Designing a minibinder for an SCP domain-containing protein

The starting design is a 63-residue minibinder with two helices and a trailing loop, set against an SCP domain-containing protein from Paeniclostridium sordellii. All structures and binding outcomes here come from computation, not measurement.

Target sequence: MSGLSQETFNALNAFRQANGVAPLAYSSSEQSRANAQAEYNARTKTFGHDFDQISLGSGVADAQAYINQWANSEGHKNSMLDEMNTRGAVSVYKDSEGNYFVVASFGYDW

Starting binder: MKKLTKKEFKKEEKKFLKEVEKYKKEKTAESMEELRKAARLLYLIIKANPKFAKNGRSYSDLF

The binder sits mostly on target loops, with residues numbered sequentially along each chain. Its Y23, M32, L35 and F63 gather around target F51, while F16, L42, I46 and L62 meet target W110. Binder K27 and R40 form salt bridges with target D50 and D82 respectively, and the trailing loop makes backbone hydrogen bonds to target Y108 and W110. Each candidate carries mutations in the binder and is compared with the parent sequence, the best design so far.

Problem: L17, in the first helix, grazes target W110. R40, in the second, pairs with target D82 and rests on M84. After L17->T and R40->I, is the binder predicted to attach better?

Solution: No, it is predicted to attach far less well, and no reliable pose emerges. Isoleucine cannot form the salt bridge, and both new residues are beta-branched, which helices tolerate less readily. Either mutation could be responsible.

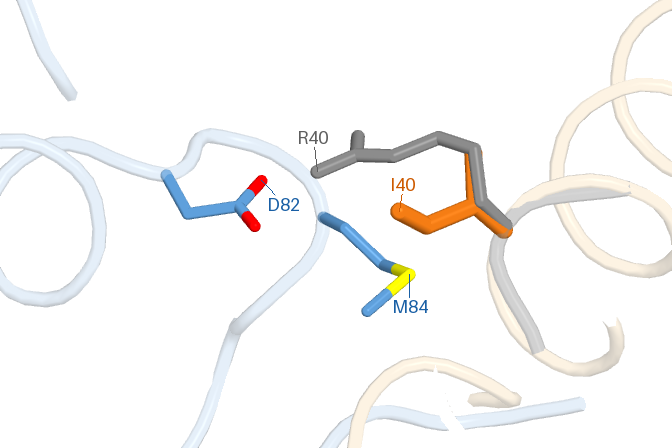
R40->I near target D82 and M84, overlaid on the earlier pose, with the old side chain gray, the new one orange and target residues blue. The close-ups each come from a single predicted structure, whose polar contacts are dashed; the text goes by what most predictions agree on, which may be fewer bonds.

Problem: M32, in the second helix, lies against target H49, D50 and F51, and F63, at the chain's end, also meets F51. Would you expect M32->Q with F63->L to destabilise the complex?

Solution: Yes, the complex is predicted to be destabilised, and its arrangement becomes uncertain. A polar glutamine and a smaller leucine may cover the ring of target F51 less well.

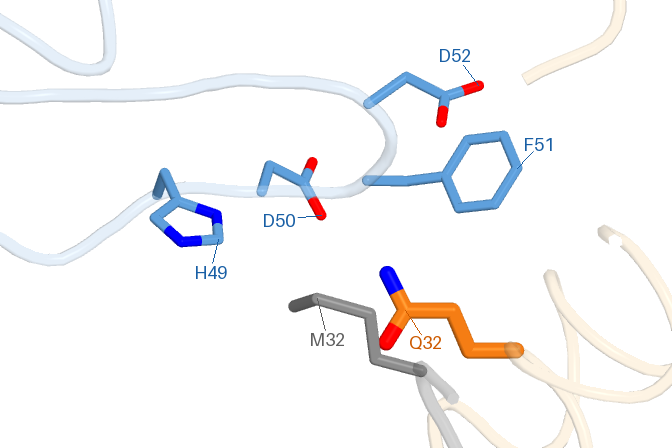
M32->Q with target H49, D50, F51 and D52.

Problem: In the second helix, A39 touches target Y108 and L42 touches target W110. Is A39->K with L42->K a gain or a loss for binding?

Solution: Seemingly a loss, by prediction. The binder has no dependable placement, perhaps because burying charged lysines beside these aromatic rings costs them their contact with water.

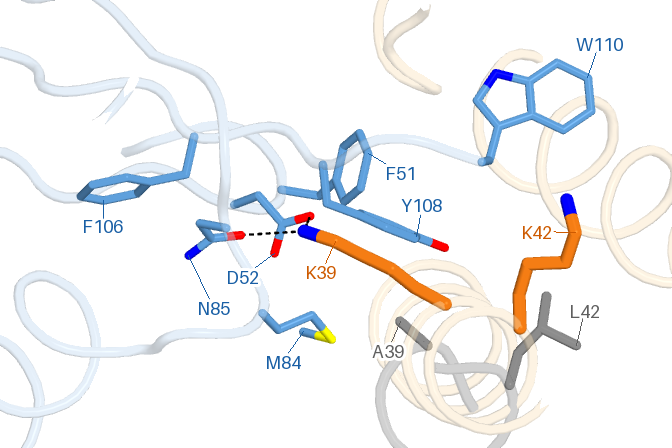
A39->K and L42->K amid target residues including Y108 and W110.

Problem: L17 brushes target W110, while loop residue Y59 contacts target F51, Y108 and W110. What are L17->Y and Y59->L likely to do to binding?

Solution: Likely nothing, the prediction suggests. Y17 settles against target W110, and binder R36 against target F51. L59 keeps the tyrosine's partners and its backbone hydrogen bond to target Y108, so a ring seems unnecessary there. The parent sequence stays.

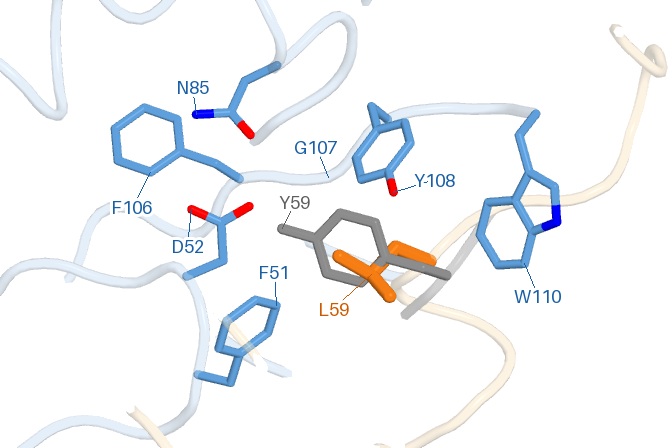
Y59->L with target residues including F51, Y108 and W110.

Problem: R36 and K47, both in the second helix, only skim target F51 and E83 respectively. Does the modelled binder attach better after R36->P and K47->P?

Solution: No, it is predicted to attach much less well, with no clear pose. Proline lacks the backbone amide hydrogen that a helix needs, so these mutations probably distort a helix that carries much of the interface.

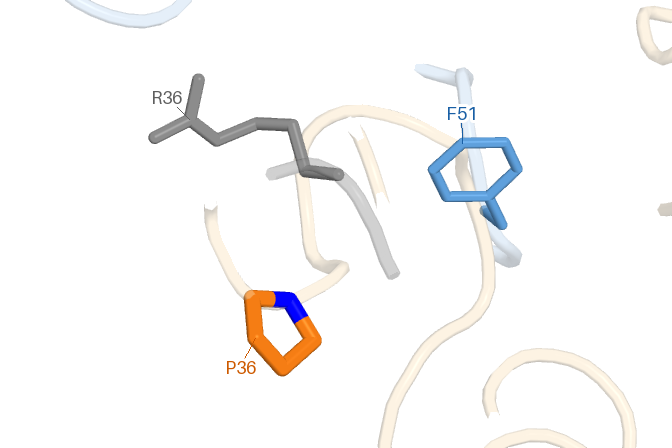
R36->P beside target F51, overlaid on the earlier pose.

Problem: A39 sits against target Y108, and loop residue K54 is at the fringe of target W110. Would you expect A39->L with K54->L to destabilise the complex?

Solution: No, predicted stability stays about the same. L39 reaches target F51, M84, Y108 and W110, and L54 grazes target D109 and W110, but binder L42 loses its hold on W110. The larger side chain at 39 may simply trade one contact for another. Neither mutation is kept.

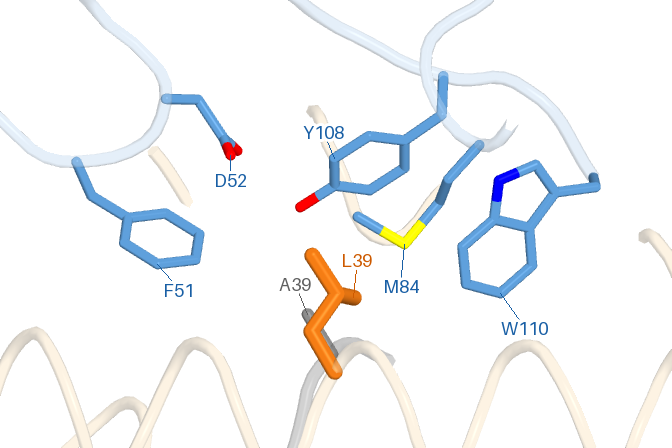
A39->L among target F51, D52, M84, Y108 and W110.

Problem: R40 bridges to target D82 and leans on M84, while K47 hardly reaches target E83. In your view, is R40->N with K47->F a gain or a loss?

Solution: The prediction points to a large loss, and the pose is unresolved. Both mutations remove positive charge near an acidic target loop. This candidate and the earlier one lacking R40 both fare badly, which suggests the salt bridge matters, though each carries another mutation.

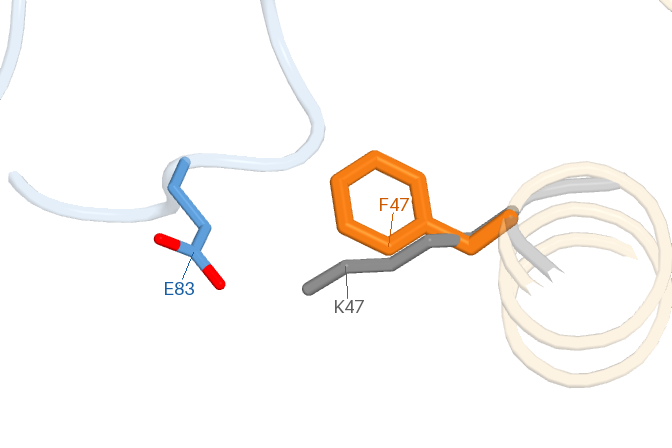
K47->F beside target E83, overlaid on the earlier pose.

Problem: R36 makes glancing contact with target F51. Loop residue R57 lies on target W110 and shares a backbone hydrogen bond with it. What should R36->Y and R57->L do to binding?

Solution: They are predicted to enhance it, and this candidate becomes the parent sequence. Y36 rests on target F51 and M84 and hydrogen-bonds to D82, whereas L57 only brushes target Y108 and W110. Tyrosine's ring and hydroxyl seem suited to this partly nonpolar, partly acidic patch, although its effect is not isolated.

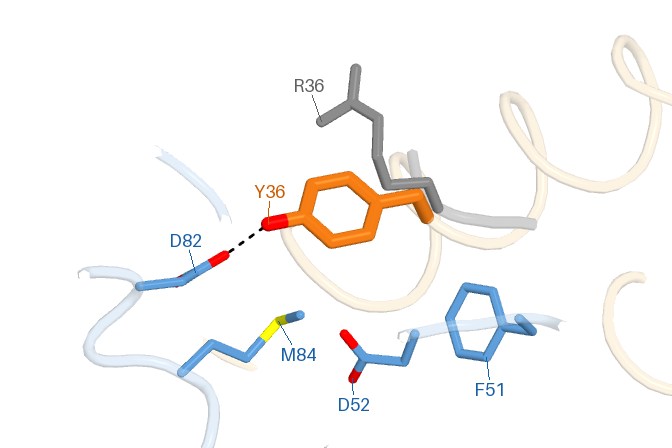
R36->Y with target F51, D52, D82 and M84.

Problem: M32 covers target H49, D50 and F51, and Y36 spans target F51, M84 and D82. After M32->A and Y36->R, would the binder attach better?

Solution: No, attachment is predicted to weaken, and no trustworthy pose remains. Alanine is probably too short to replace methionine, and restoring arginine removes a ring from the same area, so cover for target F51 may thin on both sides.

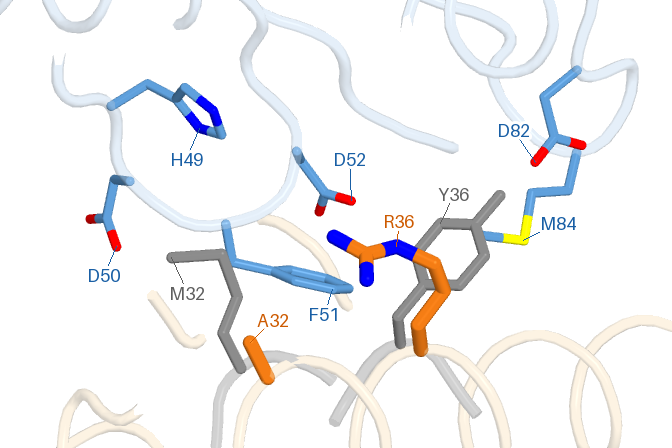
Y36->R and M32->A with target H49, D50, F51, D52, D82 and M84.

Problem: L57 lightly touches target Y108 and W110, and Y59 now lies against target R33, F51 and Y108. Would you expect L57->R with Y59->S to destabilise the complex?

Solution: No, the complex is predicted to be greatly stabilised, and both mutations enter the parent sequence. R57 again lies on target W110 and S59 touches target Y108, each hydrogen-bonding to its partner's backbone through both main chain and side chain. Binder E13, F16 and L17 gain contact with W110, while L42 and Y43 lose it and A39 leaves target M84. A small serine may let the loop seat more closely, though the restored arginine could share the credit.

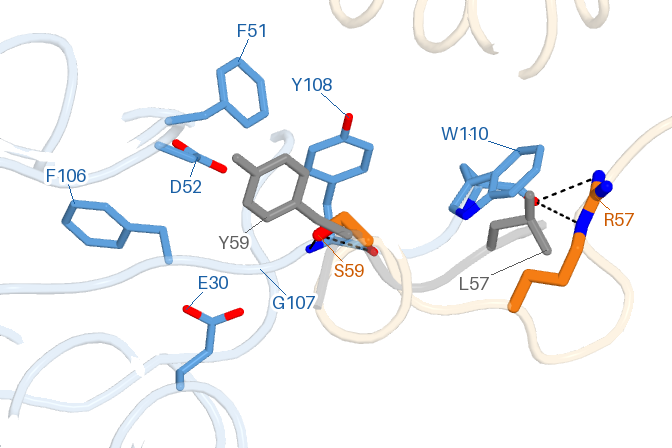
Y59->S and L57->R with target residues including F51, Y108 and W110.

Problem: I46, in the second helix, just reaches target W110, and S59 hydrogen-bonds to the backbone of target Y108. Is I46->L with S59->F a gain or a loss?

Solution: A large loss, according to the prediction. L46 and binder L42 now press on target W110, and F59 meets target F51 and Y108. The bond between main chains survives, but the serine hydroxyl's bond is gone, as are binder S58's hydrogen bond to target R87 and M32's contact with target H49. A bulky ring may unseat the loop.

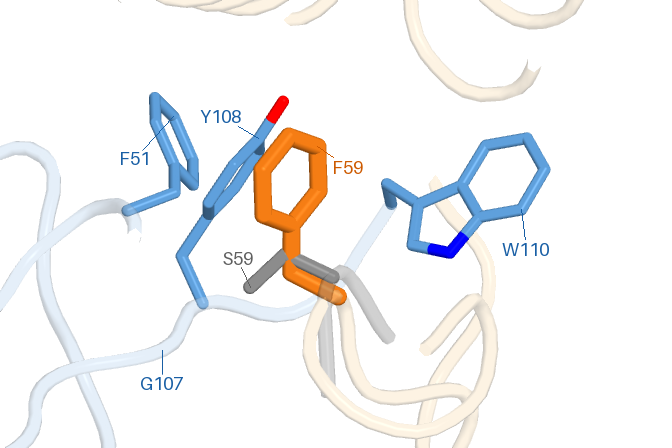
S59->F with target F51, G107, Y108 and W110.

Problem: L35, in the second helix, rests on target F51, and K54 grazes target W110. What are L35->M and K54->I likely to do to binding?

Solution: Likely diminish it sharply, in the prediction. M35 still meets target F51, while I54 has no lasting target contact. Binder R57 loses a hydrogen bond to the backbone of target W110, though binder E13 gains one to that residue. These modest shifts do not explain so large a drop.

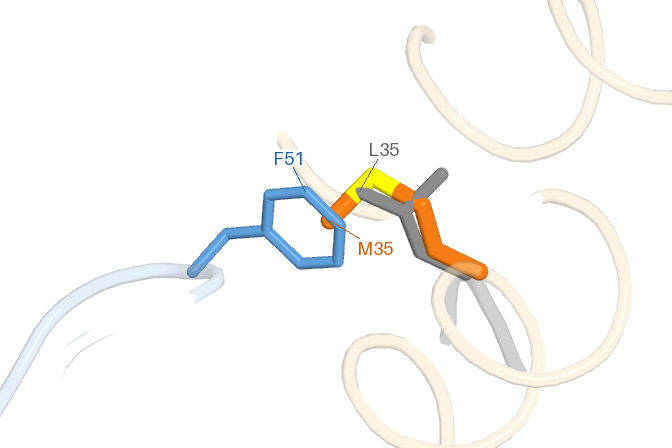
L35->M beside target F51.

Problem: L35 and F63 both lie against target F51. After L35->K and F63->G, is the binder expected to attach better?

Solution: No, it is predicted to attach far less well. K35 keeps touching target F51 and adds a salt bridge to D52, but G63 scarcely reaches F51, and binder Y36 loses contact with it too. The new charge pair apparently cannot make up for the lost nonpolar cover.

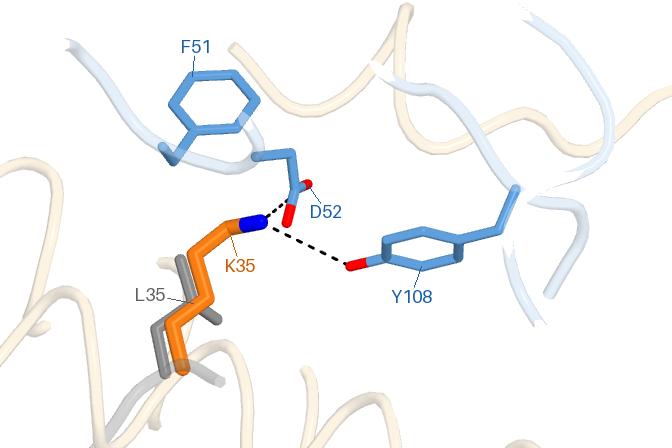
L35->K with target F51, D52 and Y108.

Problem: In the first helix, K10 has no regular target partner and F16 leans on target W110. Would you expect K10->E with F16->Y to destabilise the complex?

Solution: No, the modelled complex is likely stabilised, and this becomes the parent sequence. Y16 keeps target W110 and adds both packing and a hydrogen bond with target Y108, making its hydroxyl a plausible cause. E10 stays clear of the target but could help indirectly, by easing repulsion in a lysine-rich helix.

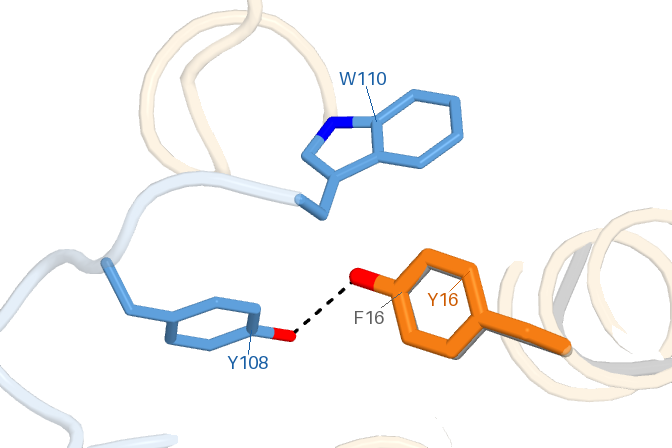
F16->Y with target Y108 and W110.

Problem: Y36 contacts target F51 and M84 and hydrogen-bonds to D82, while L42 touches target W110. Is Y36->H with L42->I a gain or a loss?

Solution: Seemingly neither; the prediction is a wash, and the parent sequence stands. H36 retains only target F51, and I42 makes no consistent target contact. This suggests that a ring against F51 may matter more at position 36 than the hydrogen bond, and that L42's contact is dispensable.

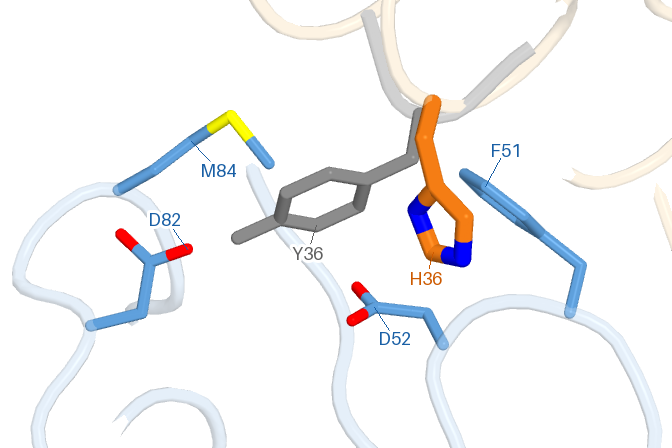
Y36->H with target F51, D52, D82 and M84.

Problem: S59 bonds to the backbone of target Y108, and F63 lies against target R33 and F51. What are S59->Q and F63->Y likely to do to binding?

Solution: They are predicted to diminish it. Q59 hydrogen-bonds to target E30 and the backbones of F106 and Y108, but binder S60 loses its own bond to E30. Y63 hydrogen-bonds to target R33 and leaves F51. The new polar contacts may not repay the ones they displace.

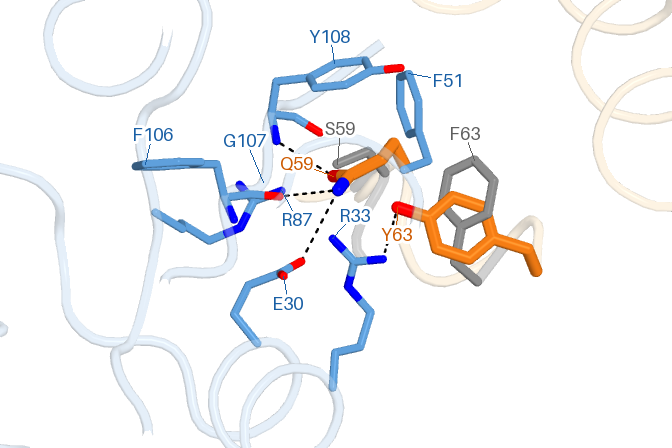
S59->Q and F63->Y with target residues including E30, R33, F51, F106 and Y108.

The best design overall carries K10->E, F16->Y, R36->Y and Y59->S, with R57 restored. It is predicted to bind far better than the starting design, and its interface is modelled with confidence.

Final binder: MKKLTKKEFEKEEKKYLKEVEKYKKEKTAESMEELYKAARLLYLIIKANPKFAKNGRSSSDLF

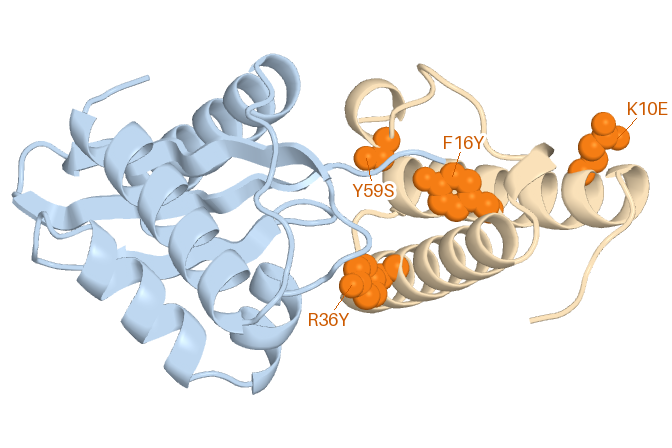
The final complex, with the target pale blue, the binder pale orange and side chains that differ from the start as orange spheres.

Since every candidate changes a pair of residues, lessons about individual positions are inferences. The predictions favor nonpolar cover for target F51 from binder Y23, M32, L35 and F63, joined by a ring at 36. At target Y108 and W110, they favor tyrosine at binder position 16 and a loop held by backbone hydrogen bonds, with arginine at 57 and a small serine at 59. Around the edges, the favored design pairs binder K27 with target D50, R40 with target D82 and E83, and S58 and S60 with target R87 and E30 respectively.

The predictions argue against prolines in the second helix, lysines at 39 and 42 together, replacing R40 with an uncharged residue, and enlarging S59. They also discourage giving up packing on target F51 in exchange for a new salt bridge or hydrogen bond.